Nanobody variants against a Mesorhizobium gene transfer agent family protein

Target, a gene transfer agent family protein from an unclassified Mesorhizobium (possibly one domain of it): MSASDKFTVAAHFGDGDKDFCLKSKTGDSLDLLRELERKFDAGIFVLFRQIYSGTYRLDVIREVIRTGLIGGGATTQEAAALIKTYFDHEPLTEHAALALEVLGAILFGKGEAVPAEFAA

Starting nanobody binder, numbered sequentially rather than by an antibody scheme: QVQLQESGGGLVQAGDSLRLSCTTSGSPISLLAMGWFRQAPGEEREFGASITLSGSTNYADSVKGRFTISRDNAKNTVYLQMNSLKAEDTAVYYCAAAVTFGDLRLELVDYWGQGTQVTVSS

A model of the two together, with the target as the first chain:
């Protein structure tokens, strides 16, 4: 099992199973995270708490999923097409659950206990 | 804070099907990894099935192919569909939940239900 497995979420999206990871596969591994922070002018943990508390903006959910697809191996064009085709096929709360898992994986690692004070 | 309530247990015959339900209060299940564990008399509580926030599932080998876990976030409910029941499936079934990102394991469980008895007779 590679080091990236604990940061990669496998989940169904659109037409099949996809991998989601917020680490960049090229260049600086933190570039995707910095892109999210720059776009929303907020830290990654702030975005996580907004999703967890239900105070998220729609665009945060969409961008976490799109960016996760790219880190999971999709090209920018493939990720954009998947979002354009399928994002409005599910309720936003289902997408929020996926986005939360994708952020949680990068913040805590998969399979780790998360103290309630960090999720609140 | 988070409370879990199982229902749907009972006495059935081998070969029958049964669906367990677990309803949550205090937190949307969309924020929780969910699972089902079971405990036969004199045995330790063992993993049965789990489902992640994003819907990925995992099963113990002893139930794979016969049991299906699913979630309905709108109803705050997780289900365990149990088909082709055997006498060895007799146990108290516990709904479990945790704040974790990945598969639920026994050591990670934050919240337990009270349990519902499933008895499979021949």
């Amino acid at each position: 099992m590679s080091a990236s497995d604990k940061f990669t979420v496998a989940a169904h999206f659109g037409d099949g199973d996809k991998d989601f990871c917020l680490k960049s596969k090229t260049g600086d591994s933190l570039d995707l995270l910095r892109e999210l922070e720059r776009k929303f002018d907020a830290g990654i943990f702030v975005l996580f708490r907004q999703i967890y508390s239900g105070t998220y903006r729609l665009d945060v959910i969409r961008e976490v999923i799109r960016t996760g697809l790219i880190g999971g191996g999709a090209t920018t064009q493939e990720a954009a097409a998947l979002i354009k085709t399928y994002f409005d096929h599910e309720p936003l709360t289902e997408h929020a659950a996926l986005a939360l898992e994708v952020l949680g994986a990068i913040l805590f690692g998969k399979g780790e206990a998360v103290p309630a004070e960090f999720a609140a | 804070q988070v409370q879990l309530q199982e229902s749907g247990g009972g006495l059935v015959q081998a070969g029958d099907s049964l669906r367990l339900s677990c309803t949550t209060s205090g937190s949307p299940i969309s924020l929780l990894a969910m699972g089902w564990f079971r405990q036969a008399p004199g045995e330790e509580r063992e993993f049965g099935a789990s489902i992640t926030l994003s819907g990925s599932t995992n099963y113990a080998d002893s139930v794979k192919g016969r049991f299906t876990i699913s979630r309905d976030n709108a109803k705050n409910t997780v289900y365990l569909q149990m088909n082709s029941l055997k006498a060895e499936d007799t146990a108290v079934y516990y709904c479990a939940a945790a704040v974790t990102f990945g598969d639920l394991r026994l050591e990670l469980v934050d919240y337990w239900g009270q349990g519902t008895q499933v008895t499979v007779s021949s």

All structures and binding effects described here are computed, not measured in a laboratory.

What does S30T in the binder's CDR1 do?

Result: It is predicted to improve binding. Serine only grazes the target's helical A97, whereas threonine packs against it, probably helped by its extra methyl group. This variant becomes the incumbent, the best design so far and the base for further substitutions.

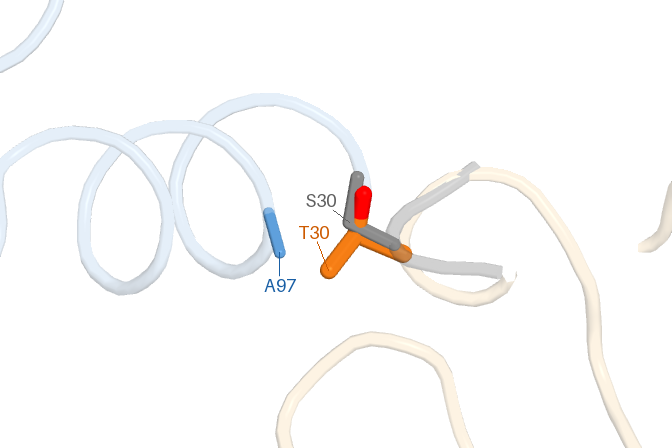
S30T beside target A97, with the old side chain gray, the new one orange and target residues blue. In every panel, a dashed line is a polar contact in that particular model; some don't hold up in repeat predictions, and the text doesn't count them.

How do T52R in CDR2 and V99F in CDR3 fare together?

Result: The variant ranks higher and becomes the incumbent. Binder T52 hardly reaches target E101, but arginine packs against it, forms a salt bridge with it and hydrogen-bonds to the target's A10 backbone. Binder F99 keeps valine's contacts with target V114 and A119 and extends to target Y52. Elsewhere, binder L53 gains packing on target A97, while binder F101 loses a backbone hydrogen bond to target G111. Either substitution, or both, could account for the gain.

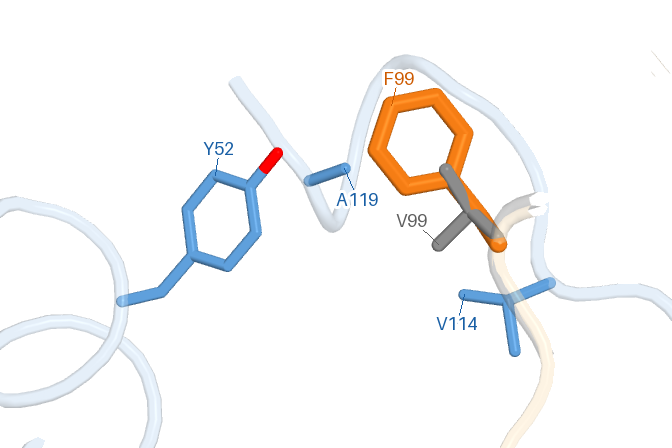
V99F with target Y52, V114 and A119.

What follows from T30G and L32F in CDR1 with T100R in CDR3?

Result: The variant ranks far lower, and no reliable bound structure emerges. Glycine removes the side chain that meets target A97, phenylalanine enlarges a binder residue with no stable target contact, and arginine replaces the threonine that hydrogen-bonds to the target's E112 backbone. Their effects cannot be separated.

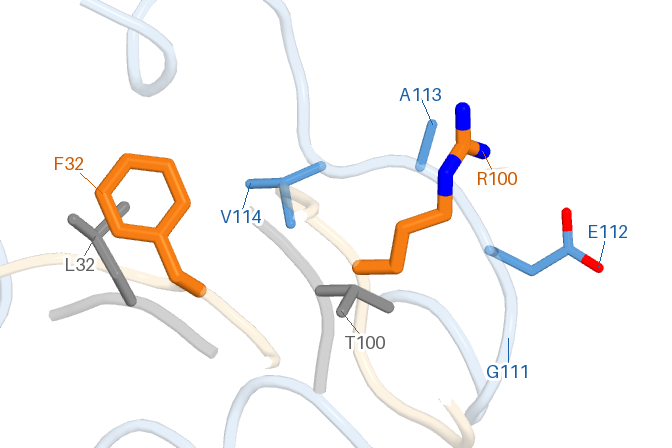
T100R and L32F with target G111, E112, A113 and V114.

What about L53M in CDR2 with D110Q in CDR3?

Result: The pair is predicted to be neutral, so the incumbent stays. Methionine keeps leucine's packing on target L100 and its backbone hydrogen bond to target E101, but loses target A97. Binder D110 has no lasting contact, whereas glutamine packs on target A113 and hydrogen-bonds to the target's V114 backbone. Binder L108 gains target E112, and binder R105 loses its bond to the target's G111 backbone. Gains and losses may cancel.

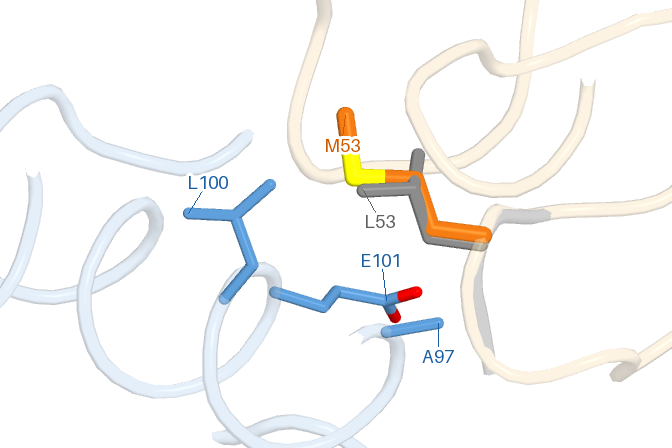
L53M with target A97, L100 and E101.

How does S56R in CDR2 compare with the incumbent?

Result: It is predicted to impair binding. Arginine retains serine's hydrogen bond to the target's A10 backbone and adds a salt bridge to target D17, so the contacts do not explain the drop. An exposed salt bridge may not repay the cost of immobilizing a long side chain.

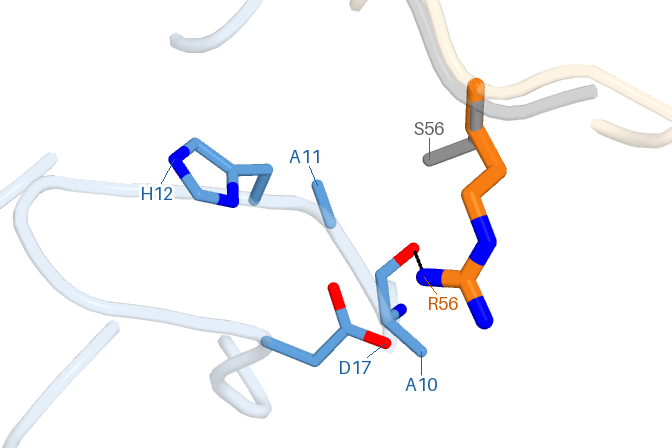
S56R with target A10, A11, H12 and D17.

What happens with S54T in CDR2 plus F99Y and L108V in CDR3?

Result: This variant ranks lower. Binder T54 still meets target L98 and E101, but serine's side-chain hydrogen bond to E101 is gone. Binder Y99 trades packing on target Y52 and V114 for packing on A116 and a backbone bond with V114. The shorter binder V108 keeps target A113 but loses G111. Binder T100 and F101 gain bonds to target G111, yet contacts with target A97 and binder S56's bond to target A10 disappear. The losses may outweigh the gains, though no single substitution can be blamed.

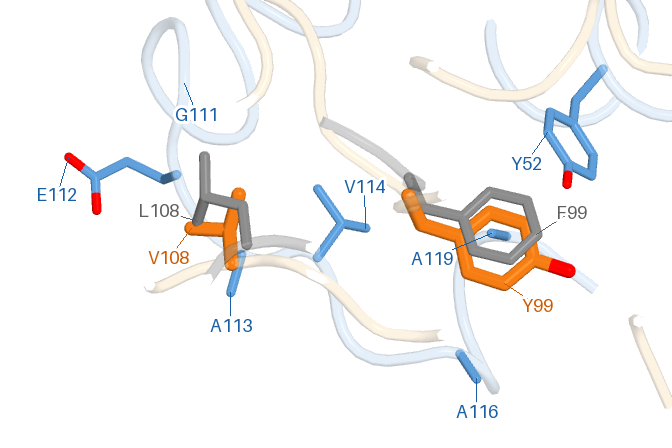
F99Y and L108V with target Y52, G111, E112, A113, V114, A116 and A119.

What is the effect of L53Y alone in CDR2?

Result: It is predicted to be strongly deleterious, leaving no dependable model of the complex. The incumbent's leucine lies against A97 and L100 on the target helix while its backbone bonds to target E101. A broad, rigid ring may not fit so close to that helix.

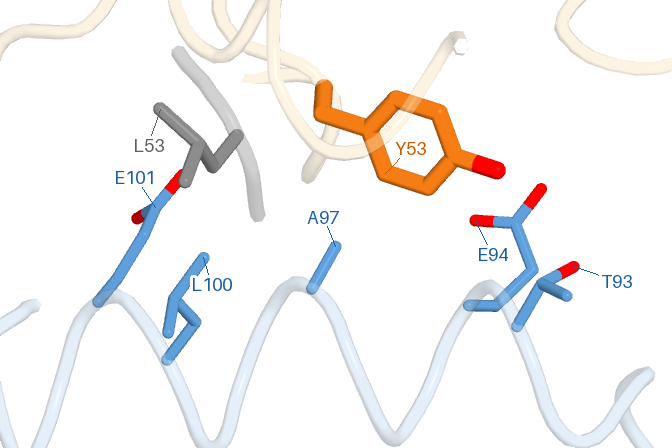
L53Y with target T93, E94, A97, L100 and E101.

And R52Y alone, in the same loop?

Result: The variant ranks far lower, and its placement on the target is uncertain. Tyrosine cannot reproduce arginine's salt bridge to target E101 and may miss the target's A10 backbone. Since the starting threonine also lacks a charge yet docks, ring bulk probably contributes too.

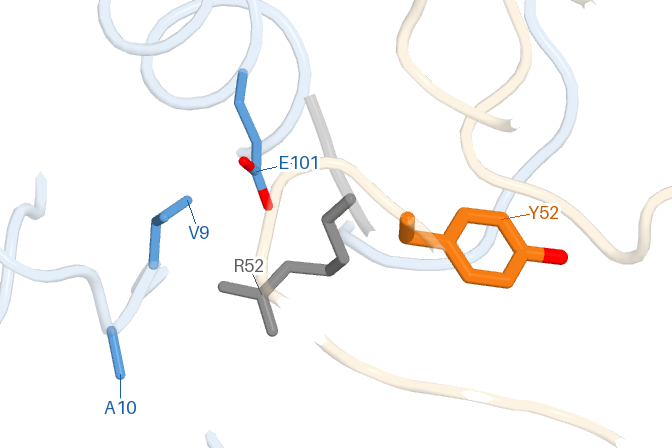
R52Y with target V9, A10 and E101.

Where does L53F in CDR2 with F99T in CDR3 rank?

Result: Far lower, with no trustworthy binding geometry. Binder position 53 again receives a ring, which may be harmful by itself, judging from L53Y. Threonine at binder position 99 also offers much less nonpolar surface to target Y52, V114 and A119.

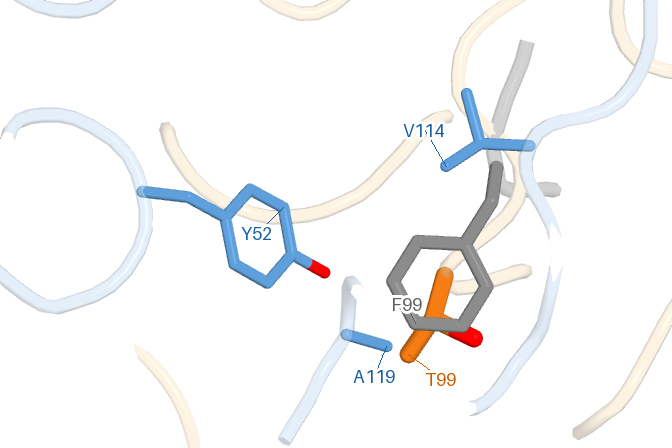
F99T with target Y52, V114 and A119.

How does the binder respond to R52H in CDR2 with L108M in CDR3?

Result: The pair is predicted to impair binding severely, and the complex cannot be modelled reliably. Histidine is shorter than arginine and mostly uncharged, making it an unlikely link between target E101 and A10. Methionine replaces the leucine resting on target G111 and A113, and its share in the outcome is unknown.

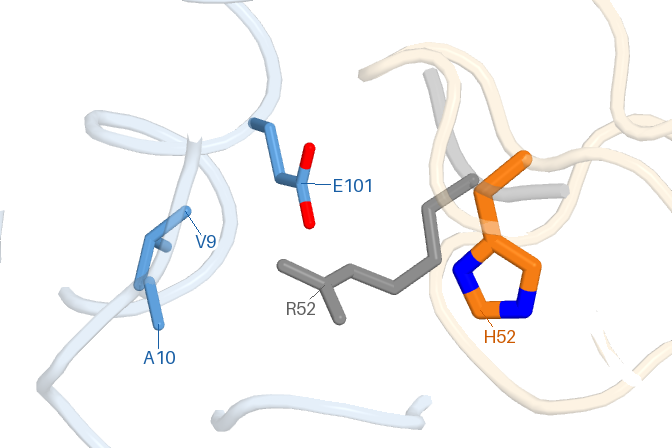
R52H with target V9, A10 and E101.

What comes of S54A in CDR2 with T100N and F101L in CDR3?

Result: The combination is predicted to be deleterious. Alanine lacks the hydroxyl through which binder S54 bonds to target E101. Binder N100 bonds to the backbone of target A113 instead of E112. Binder L101 keeps target F48, G104, F108 and V114 and gains a backbone bond with E112, but loses L100 and E101, suggesting that leucine fills this hydrophobic site less well. Binder T30, F99 and R105 also lose contacts, so the cause may be shared.

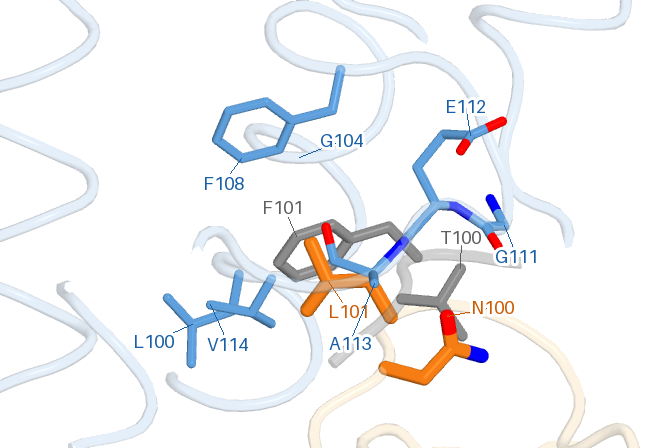
F101L and T100N with target L100, G104, F108, G111, E112, A113 and V114.

What if R52S in CDR2 accompanies F99R and F101L in CDR3?

Result: The variant ranks far lower. Binder S52 hydrogen-bonds to target E101 but gives up the salt bridge and the bond to target A10. Binder R99 forms hydrogen bonds with target Y52 and V114 in place of packing on them. Binder L101 no longer reaches target E101, and packing on target A97 and A113 is lost elsewhere. The new polar contacts apparently do not compensate.

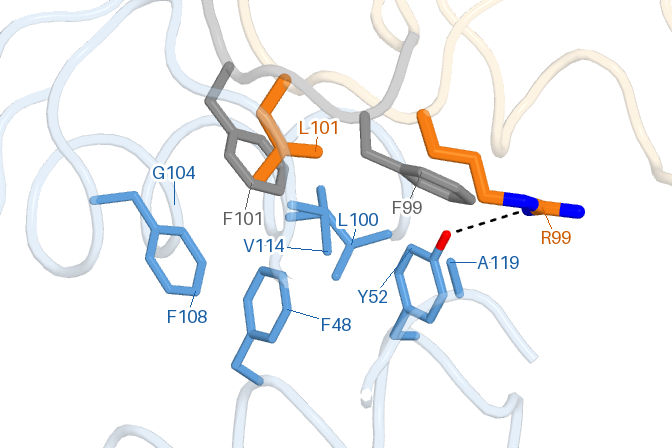
F101L and F99R with target F48, Y52, L100, G104, F108, V114 and A119.

How do L31N in CDR1, S54T in CDR2 and G102V in CDR3 work together?

Result: They are predicted to impair binding greatly, with no credible docked arrangement. Asparagine replaces a leucine that packs on target Y52, and threonine alters the serine bonded to target E101. Binder G102 just brushes target K110 and G111, so valine could crowd that loop or restrict the bend of CDR3. None is tested alone here.

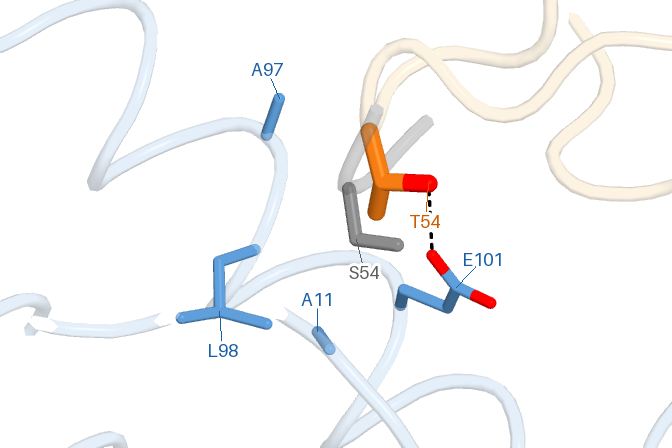
S54T with target A11, A97, L98 and E101.

What does L53F in CDR2 do when paired with T100I in CDR3?

Result: This variant also ranks far lower and lacks a reliable bound structure. The ring may again crowd the target helix at A97 and L100. Isoleucine resembles threonine in shape but has no hydroxyl to offer the target's E112 backbone, a possible further cost.

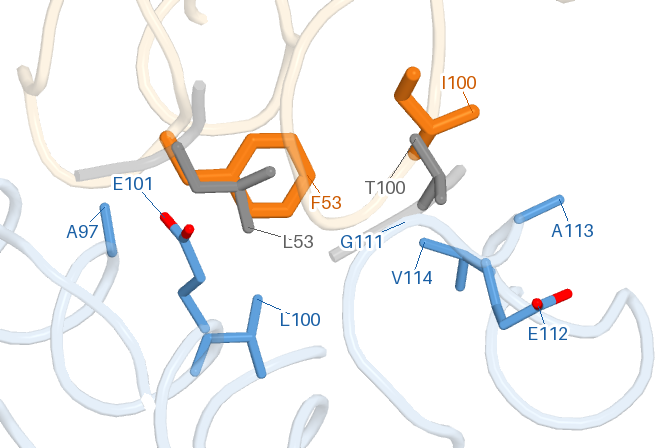
L53F and T100I with target A97, L100, E101, G111, E112, A113 and V114.

What is the outcome of L53K and S54Y in CDR2 with L108Q in CDR3?

Result: The set is predicted to be strongly deleterious, and the binder's position is unresolved. Lysine brings charge to the nonpolar target A97 and L100, tyrosine adds bulk where serine fits against target L98 and E101, and glutamine makes the contact with target G111 and A113 more polar. Any of these could be responsible.

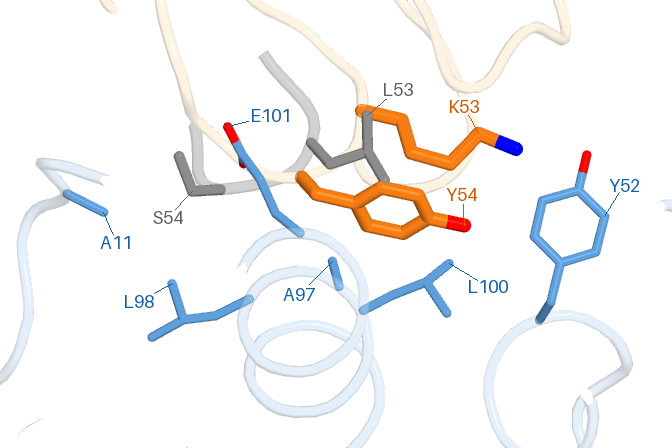
S54Y and L53K with target A11, Y52, A97, L98, L100 and E101.

How does L31N in CDR1 fare with L53M in CDR2 and D110Q in CDR3?

Result: The variant ranks higher and becomes the incumbent. Binder N31 keeps leucine's packing on target Y52, adds a hydrogen bond to that residue's backbone and reaches target L100, which binder F101 relinquishes. Binder M53 packs on target A97, L100 and E101, and binder Q110 again engages target A113 and V114. Because L53M with D110Q is predicted to be neutral, L31N makes the difference in this background, plausibly through its hydrogen bond. Its earlier poor showing therefore probably reflects the accompanying S54T or G102V.

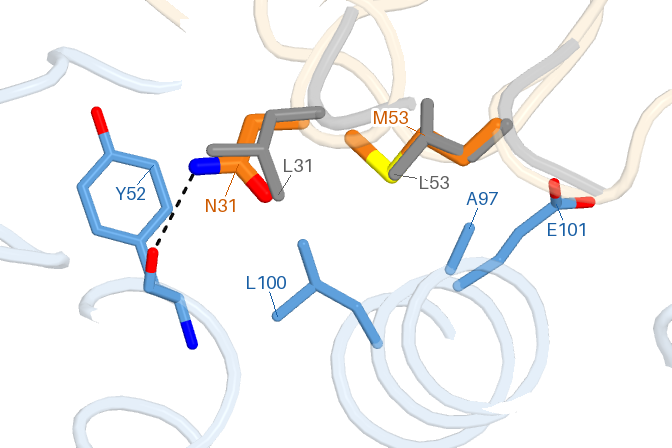
L53M and L31N with target Y52, A97, L100 and E101.

This last incumbent is the best design overall. It carries S30T, L31N, T52R, L53M, V99F and D110Q, has a confidently modelled interface and ranks far higher than the start.

Final binder: QVQLQESGGGLVQAGDSLRLSCTTSGSPITNLAMGWFRQAPGEEREFGASIRMSGSTNYADSVKGRFTISRDNAKNTVYLQMNSLKAEDTAVYYCAAAFTFGDLRLELVQYWGQGTQVTVSS

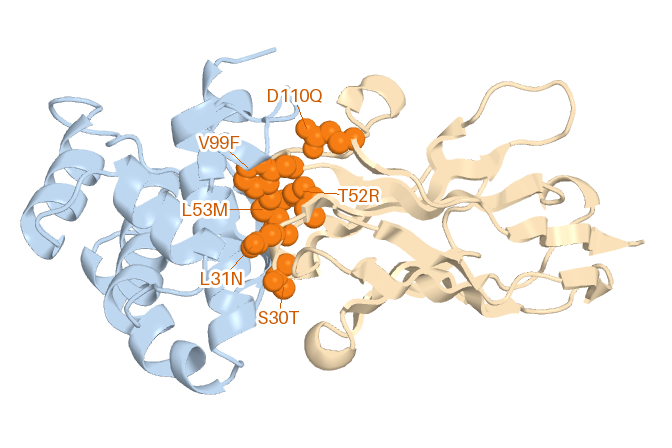
The whole final complex, with the target pale blue, the binder pale orange and side chains that differ from the start as orange spheres.

Along the target helix bearing A97 to E101, the predictions favor threonine at binder position 30, leucine or methionine at 53, and arginine at 52 and serine at 54 to engage target E101. At binder position 31 they favor asparagine, at least alongside binder M53 and Q110, where it bonds to the target's Y52 backbone.

In CDR3 they favor phenylalanines at binder positions 99 and 101, covering the hydrophobic surface around target F48, Y52, F108 and V114. Binder T100, L108 and Q110 line the target loop from E112 to V114. Support for these choices comes from combined substitutions and is less certain.

The predictions most clearly disfavor tyrosine at binder positions 52 and 53, with other rings there also suspect, and arginine in place of binder S56. Shrinking the phenylalanines or making binder position 99 polar also looks unfavorable, and an added salt bridge or hydrogen bond does not by itself ensure better predicted binding.